A binder for the DUF2969 family protein of Bombilactobacillus faces a mixed surface, where charged, polar and oily side chains sit close together on strands and helices. It has to cover the nonpolar groups while leaving the polar ones in contact with water or a new partner. Every structure and outcome here is computed, and none has been measured.

The target sequence: MKTKERKFNIDLLEKDSNSWQLVVNLKYQEQVIANIKQLDTKHFEVVLVDDVNATKNTVSSLEEAVNSALMTFNLHLH

The starting nanobody: QVQLVETGGGLVQAGGSLRLSCAASGNIDKFGWTGWYRQAPGKQRELVAAILGSGNTNYADSVQGRFTISRDNAKNAVYLQMNSLTPEDTAVYFCNANKFNFGFGLELQLYWGQGTQVTVSS

Co-folded model of the target and the binder:
Amino acid sequence: MKTKERKFNIDLLEKDSNSWQLVVNLKYQEQVIANIKQLDTKHFEVVLVDDVNATKNTVSSLEEAVNSALMTFNLHLH
Amino acid sequence: QVQLVETGGGLVQAGGSLRLSCAASGNIDKFGWTGWYRQAPGKQRELVAAILGSGNTNYADSVQGRFTISRDNAKNAVYLQMNSLTPEDTAVYFCNANKFNFGFGLELQLYWGQGTQVTVSS
């Protein structure tokens, strides 16, 4: 079998009614990977924790915000 | 369990085109994303392109306008059309998928193919 599979537990911690912290639960630690803020009904701002440039990405749903952050986290999972 | 099979890599001249295919054994429209990452020798792996379950696409700045990702749900496959290739595109390209649906998901399930080599000669 040549396809590799990895599994991680994910939490989306509500900080207030319009903001969340995305956490990946690793075997020995929790890693906060992003902060997400809803700016309005169609705009969610995503800021990656390790982004030294503090680049803000805006997406149209909470699900898209979570997936956007996880795609970047996936780069560092080696 | 999900299987990912990459095809379409090879050697091509600068300015040329290649199309990568990634066939999945699961329902690809149920994934959080499916896409392509690449790693050149001595460099960190980077995102190239991804298509989200919603159908929205995401591209690295370096490939925007030259590469197109597409999905064929009937064939459970994702394709990367790579045009205007340069030697800087030389890398191993990895198909990757995430079987996480927001709203259930307490578990991220990541799948990686074994990679396909793309070599662009001058």

Numbering runs sequentially along each chain, without an antibody scheme, and CDR1 to CDR3 are the binder's variable loops. The starting design, which has no reliable placement on the target, is the first running best.

## Step 1: Positions 102 and 111

Phe102Met + Tyr111Lys scores below the start. Two CDR3 rings give way to flexible chains, but neither design docks convincingly, so contacts cannot explain the difference.

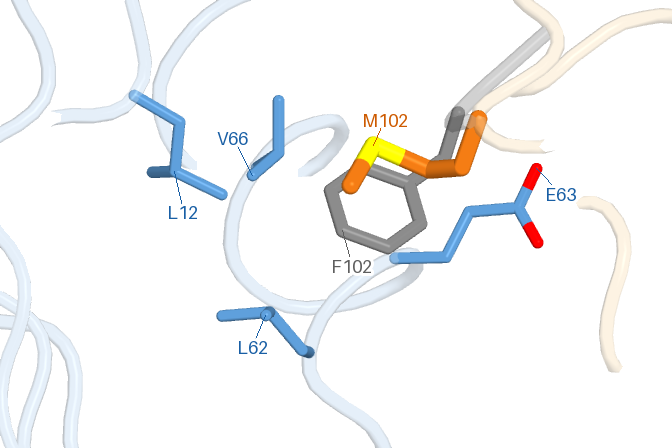
Phe102Met is shown with target Leu12, Leu62, Glu63 and Val66, with the old side chain gray, the new one orange and target residues blue. The close-ups each come from a single predicted structure, whose polar contacts are dashed; only those that persist from model to model count as bonds in the text.

## Step 2: Positions 105 and 106

With Gly105His + Leu106Ile, the modelled interface improves, and both swaps are kept. A defined pose emerges, in which binder His105 hydrogen-bonds to target Asp11 while binder Ile106 lies against target Ile10 and pairs with its backbone. Beta-branched isoleucine favors extended strands, and replacing glycine limits flexibility, so either swap could help CDR3 align.

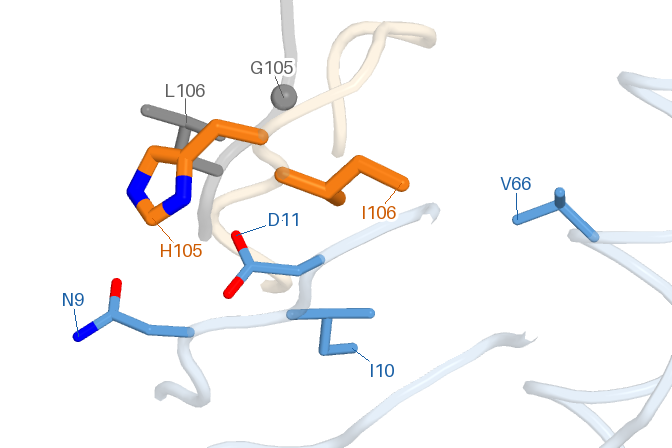
Gly105His + Leu106Ile appears beside target Asn9, Ile10 and Asp11.

## Step 3: Positions 52, 104 and 110

Leu52Gln + Phe104Arg + Leu110Val scores far above the running best and replaces it. In CDR2, leucine against target Glu64 becomes glutamine against target Asn67, a plausible polar match. In CDR3, positions 104 and 110 retain their backbone bonds to target Leu12 and Arg6, and the smaller valine still meets target Phe8 but leaves Asn74. Binder Gly32 also gains a backbone bond to target Asn67. No single swap can take the credit.

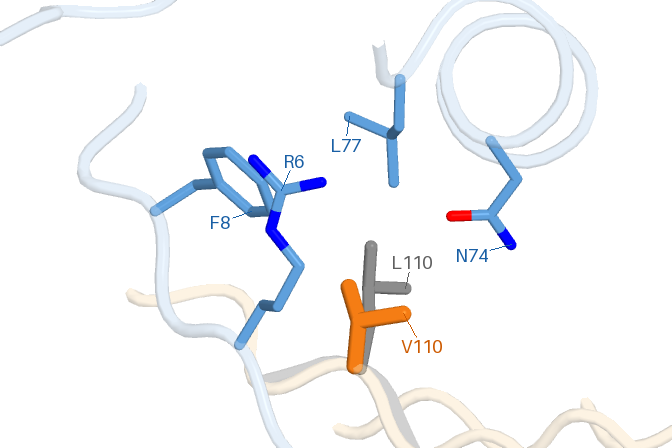
Leu110Val is drawn with target Arg6, Phe8 and Asn74.

## Step 4: Positions 56, 102 and 103

The modelled interface deteriorates with Asn56Glu + Phe102Gly + Gly103His. Glycine gives up the ring's contacts with target Leu12, Leu62, Glu63 and Val66, while the histidine only grazes Leu12. In CDR2, Glu56 brings a negative charge near target Glu64. Lost packing and repulsion may both contribute.

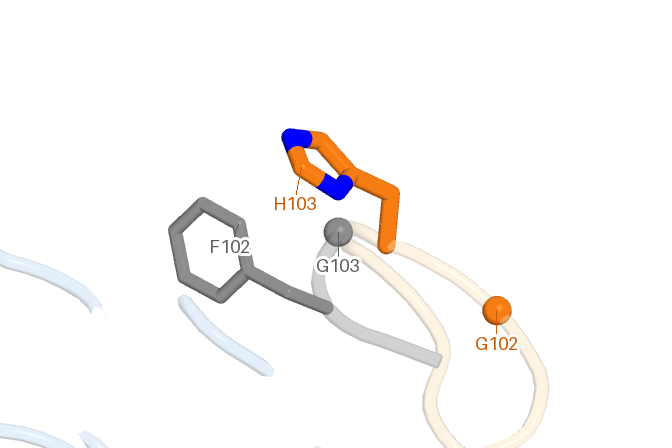
Phe102Gly + Gly103His is shown with the old binder laid onto the new pose and no target residue near enough to draw.

## Step 5: Positions 98 and 110

Asn98Tyr + Val110Asp is predicted to destabilize the complex. The tyrosine merely brushes target Leu70 and Asn74. The aspartate forms a salt bridge with target Arg6 but abandons Phe8, so the charge pair may not repay the loss of nonpolar contact.

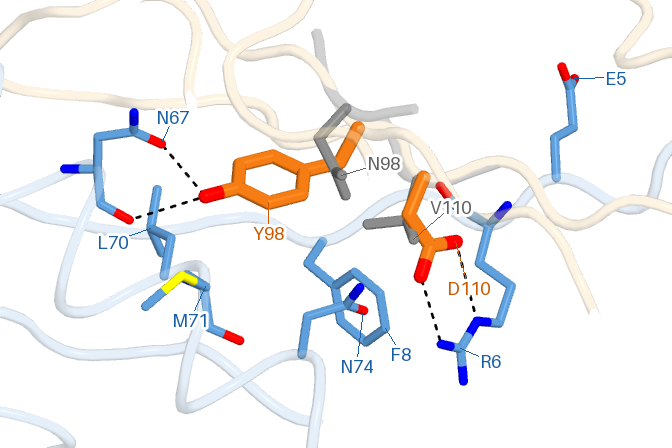
Asn98Tyr + Val110Asp appears with target Arg6, Phe8, Leu70 and Asn74.

## Step 6: Positions 106 and 108

Ile106Leu + Leu108Lys scores far below the running best, and the pose becomes uncertain. Binder Leu108 had nestled among target Phe8, Ile10, Leu70 and Phe73, where burying a charge would probably be costly. Losing the beta branch at binder position 106 may add to the damage.

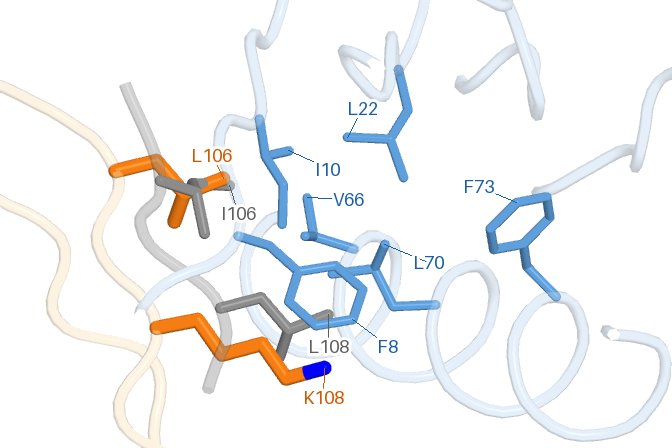
Ile106Leu + Leu108Lys is drawn with target Phe8, Ile10, Leu70 and Phe73.

## Step 7: Position 32

Gly32Asn is predicted to stabilize the complex and is carried forward. This CDR1 position trades a backbone hydrogen bond to target Asn67 for glancing contact with Glu63 and Asn67. Some packing disappears elsewhere, so the contacts leave the gain unexplained.

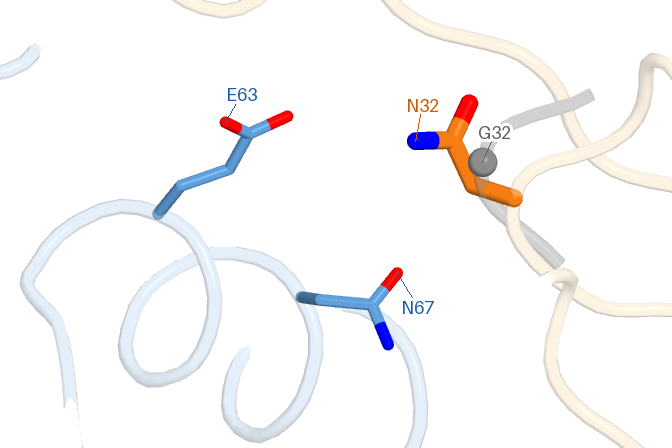
Gly32Asn appears beside target Glu63 and Asn67.

## Step 8: Positions 33, 109 and 110

With Trp33Glu + Gln109Tyr + Val110Ile, the modelled interface deteriorates sharply. The tyrosine adds contact with target Glu5, and the isoleucine with target Asn74 and Leu77. In CDR1, the glutamate loses target Leu70 and sets a charge against nonpolar Met71. That mismatch, or the added bulk in CDR3, may be responsible.

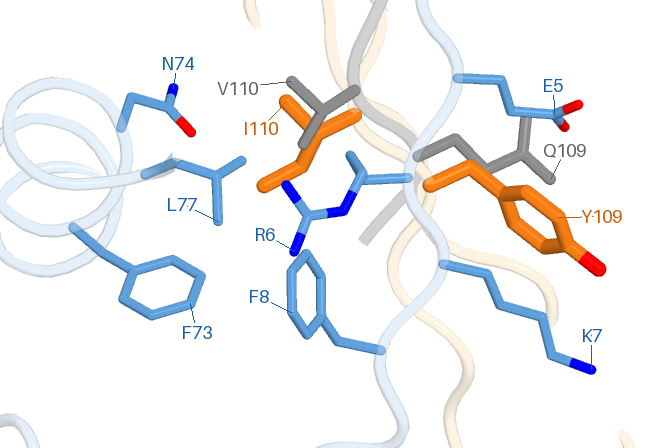
Gln109Tyr + Val110Ile is shown with target Glu5, Lys7, Phe8, Asn74 and Leu77.

## Step 9: Position 102

Phe102His alone scores below the running best. Histidine keeps contact with target Glu63 but loses Leu12, Leu62 and Val66. This aliphatic cluster apparently prefers a hydrophobic partner to a smaller, polar ring.

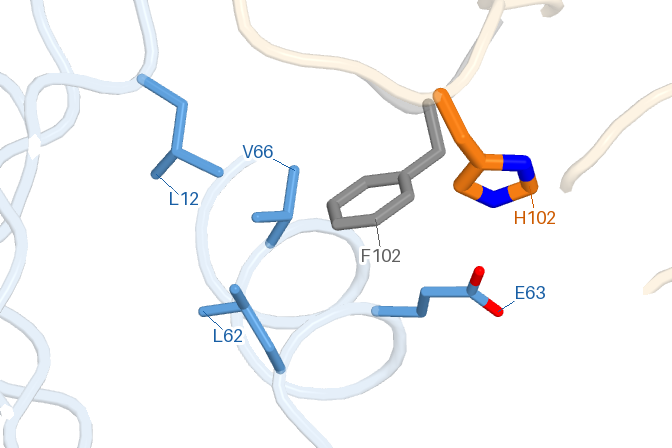
Phe102His is drawn with target Leu12, Leu62, Glu63 and Val66.

## Step 10: Positions 33 and 102

Trp33Ala + Phe102Leu scores about level with the running best and is not adopted. Alanine retains target Met71 but loses Leu70, while leucine retains target Glu63 and Val66. New hydrogen bonds from binder Asn32 and Tyr37 may offset the reduced packing. Neither ring seems indispensable when both replacements are nonpolar.

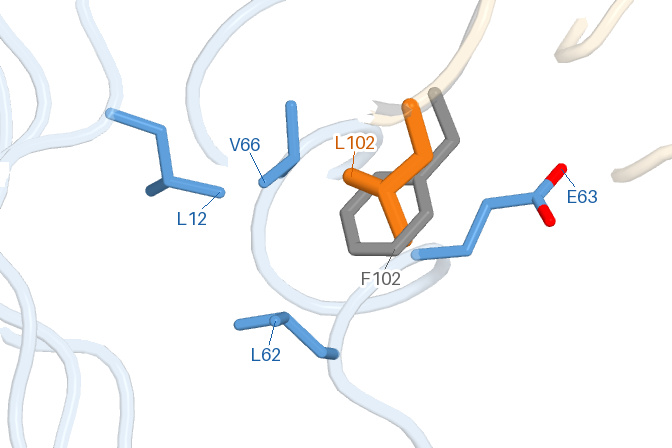
Phe102Leu appears with target Leu12, Leu62, Glu63 and Val66.

## Step 11: Position 32

Asn32Lys leaves the modelled interface about as good as before, so asparagine stays. Lysine turns a light touch into a salt bridge with target Glu63. The cost of desolvating the charges and ordering a long side chain may cancel that attraction.

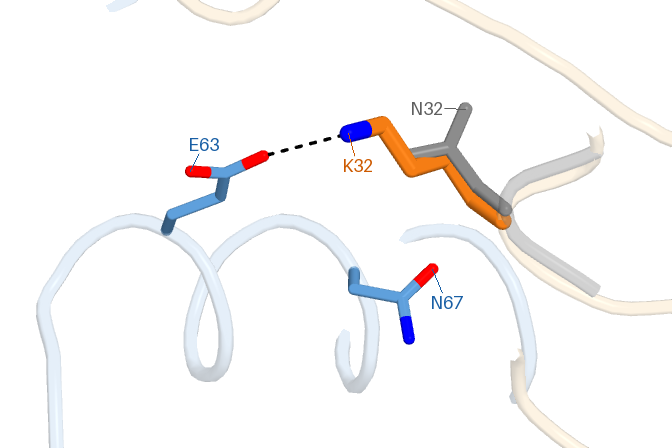
Asn32Lys is shown beside target Glu63 and Asn67.

## Step 12: Positions 33 and 110

Trp33Tyr + Val110Ile is predicted to destabilize the complex. The tyrosine exchanges packing against target Leu70 for hydrogen bonds to its backbone and to Asn74, which the isoleucine also reaches. Val110Ile has now featured in two setbacks, but always alongside a swap of binder Trp33, so its own effect is unresolved.

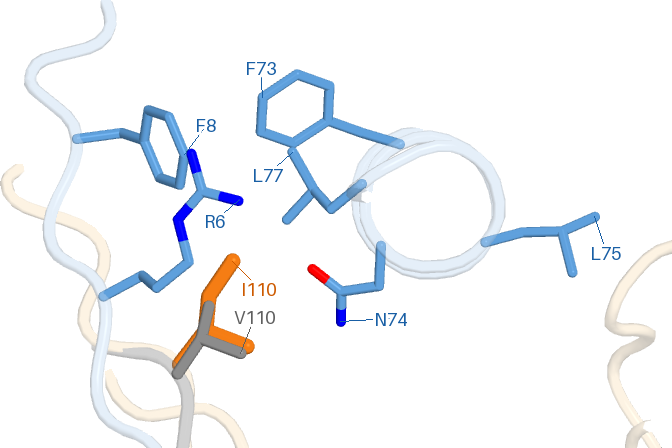
Val110Ile is drawn with target Arg6, Phe8 and Asn74.

## Step 13: Positions 108 and 111

Leu108Met + Tyr111Pro scores far below the running best, with no dependable pose. The leucine had covered target Phe8 and Ile10, and the tyrosine target Thr3 and Glu5. Proline restricts the backbone and may distort the paired CDR3 strand, though methionine's share is unknown.

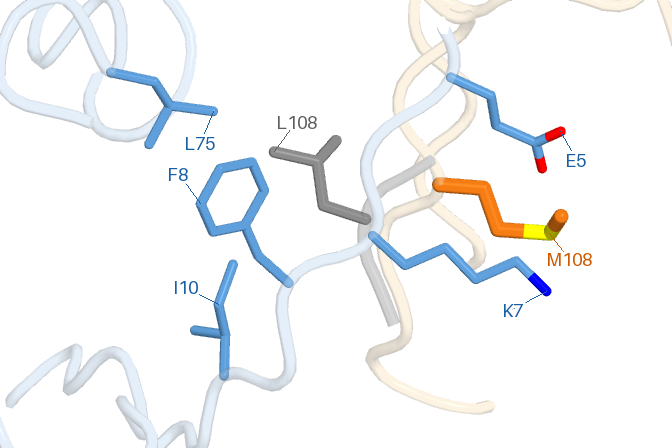
Leu108Met appears near target Phe8 and Ile10, with the variant laid onto the earlier design's pose.

## Step 14: Positions 106, 108 and 111

The modelled interface deteriorates greatly with Ile106Tyr + Leu108Pro + Tyr111Phe. Proline still touches target Phe8 and Ile10, but it has no amide hydrogen, and the backbone bond to Phe8 is lost. So is the bond between binder Trp112 and target Lys4, suggesting that the strand frays. Binder position 106 also stops packing against target Ile10, and the new phenylalanine only skims target Thr3.

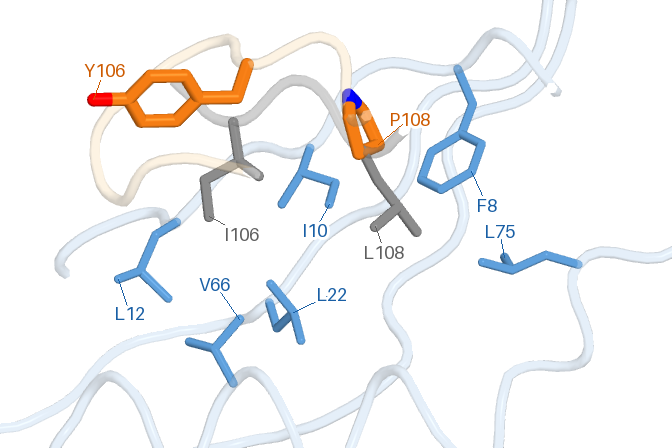
Ile106Tyr + Leu108Pro is shown with target Phe8, Ile10 and Leu12.

## Step 15: Positions 106 and 111

Ile106Tyr + Tyr111Asn is predicted to destabilize the complex severely. The new tyrosine preserves the contacts with target Ile10, but neighboring binder Arg104 and His105 lose their hydrogen bonds to target Leu12 and Asp11, perhaps displaced by the ring. The asparagine keeps target Glu5 but no longer reaches Thr3.

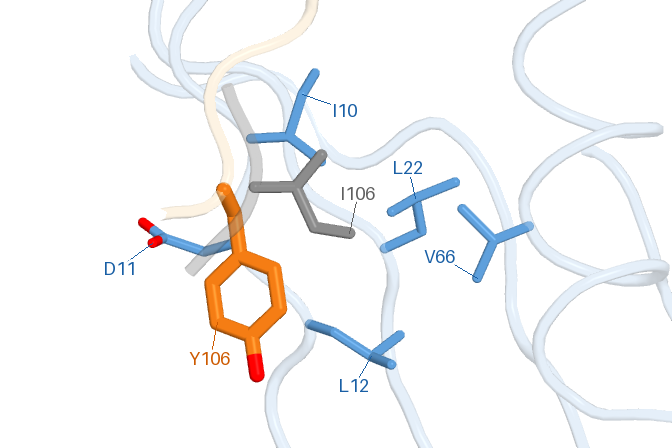
Ile106Tyr is drawn with target Ile10, Asp11 and Leu12.

## Step 16: Positions 100 and 110

Phe100Tyr + Val110Phe scores far below the running best. The tyrosine gains hydrogen bonds to target Asn67, and the new phenylalanine spreads over target Arg6, Phe8 and Asn74. Binder Leu108, however, stops packing against Phe8, which suggests crowding by its enlarged neighbor.

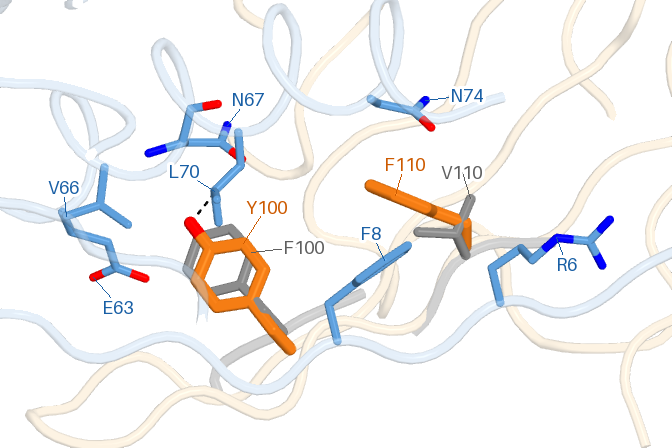
Phe100Tyr + Val110Phe appears with target Arg6, Phe8, Asn67 and Leu70.

## Step 17: Positions 57 and 109

With Thr57Leu + Gln109Trp, the modelled interface improves, giving a new running best. Glutamine had rested on target Lys7, whereas tryptophan spans Glu5 and Lys7, whose methylene groups can lie against a broad ring. CDR2 position 57 makes no lasting contact before or after, but binder Tyr37, Ala50 and Gln52 gain contacts with target Met71, so the leucine could help indirectly.

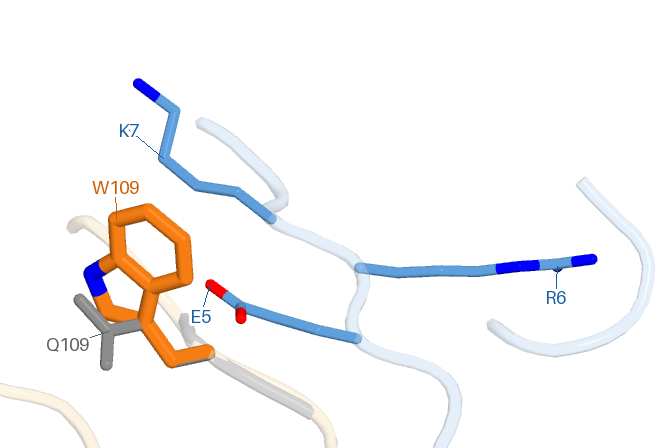
Gln109Trp is shown with target Glu5, Arg6 and Lys7.

## Step 18: Positions 56, 100 and 109

Asn56Arg + Phe100Tyr + Trp109Tyr scores on a par with the running best, which stands. The arginine scarcely reaches target Glu64. Binder Tyr100 hydrogen-bonds to target Asn67 but loses Val66, and binder Tyr109 keeps target Lys7 but loses Glu5. These gains and losses may cancel.

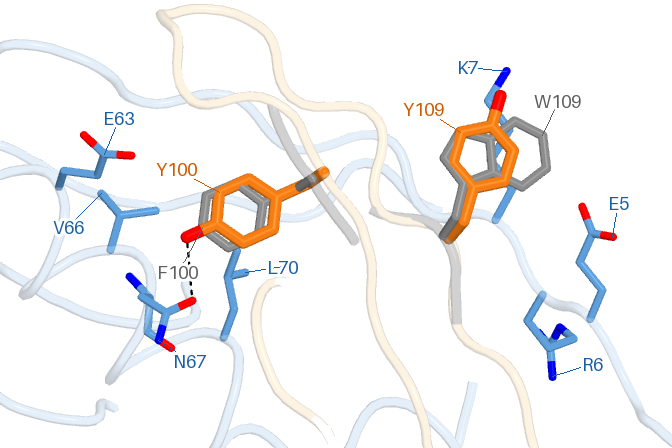
Phe100Tyr + Trp109Tyr is drawn with target Glu5, Lys7, Val66 and Asn67.

## The resulting design

The overall best comes from step 17 and scores far above the start. It carries Gly32Asn + Leu52Gln + Thr57Leu + Phe104Arg + Gly105His + Leu106Ile + Gln109Trp + Leu110Val.

Its sequence: QVQLVETGGGLVQAGGSLRLSCAASGNIDKFNWTGWYRQAPGKQRELVAAIQGSGNLNYADSVQGRFTISRDNAKNAVYLQMNSLTPEDTAVYFCNANKFNFGRHIELWVYWGQGTQVTVSS

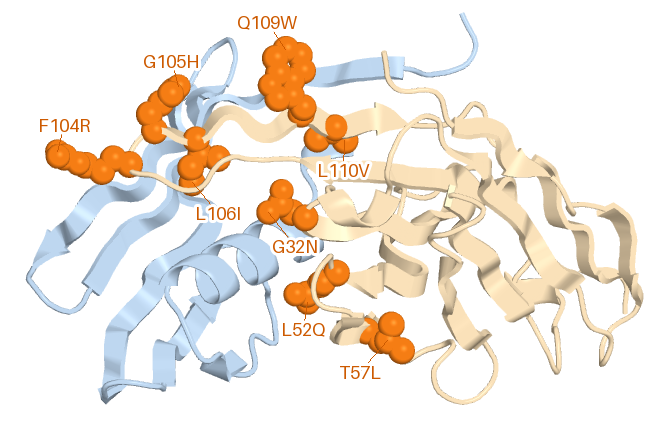
The final complex is shown with the target pale blue, the binder pale orange and side chains that differ from the start as orange spheres.

The predictions favor a binder that lays a strand alongside the target's, with positions 104, 106, 108, 110 and 112 bonded through the backbone to target Leu12, Ile10, Phe8, Arg6 and Lys4. Aliphatic Ile106, Leu108 and Val110 cover target Ile10 and Phe8. Between these backbone anchors, binder His105 hydrogen-bonds to target Asp11, Glu107 pairs with target Lys7, and broad Trp109 rests on target Glu5 and Lys7.

Against the helix, the models favor hydrophobic side chains: binder Phe102 at target Leu62 and Val66, Phe100 at target Val66 and Leu70, and Trp33 at target Leu70 and Met71. Smaller nonpolar residues are tolerated together at 33 and 102, and polar Gln52 suits target Asn67.

The predictions disfavor glycine or histidine at 102, charges at 33, 108 or 110, proline within the strand, and large rings at 106 or 110, although most of this evidence comes from combined swaps. An extra salt bridge or side-chain hydrogen bond is not expected to make up for lost backbone pairing or nonpolar packing.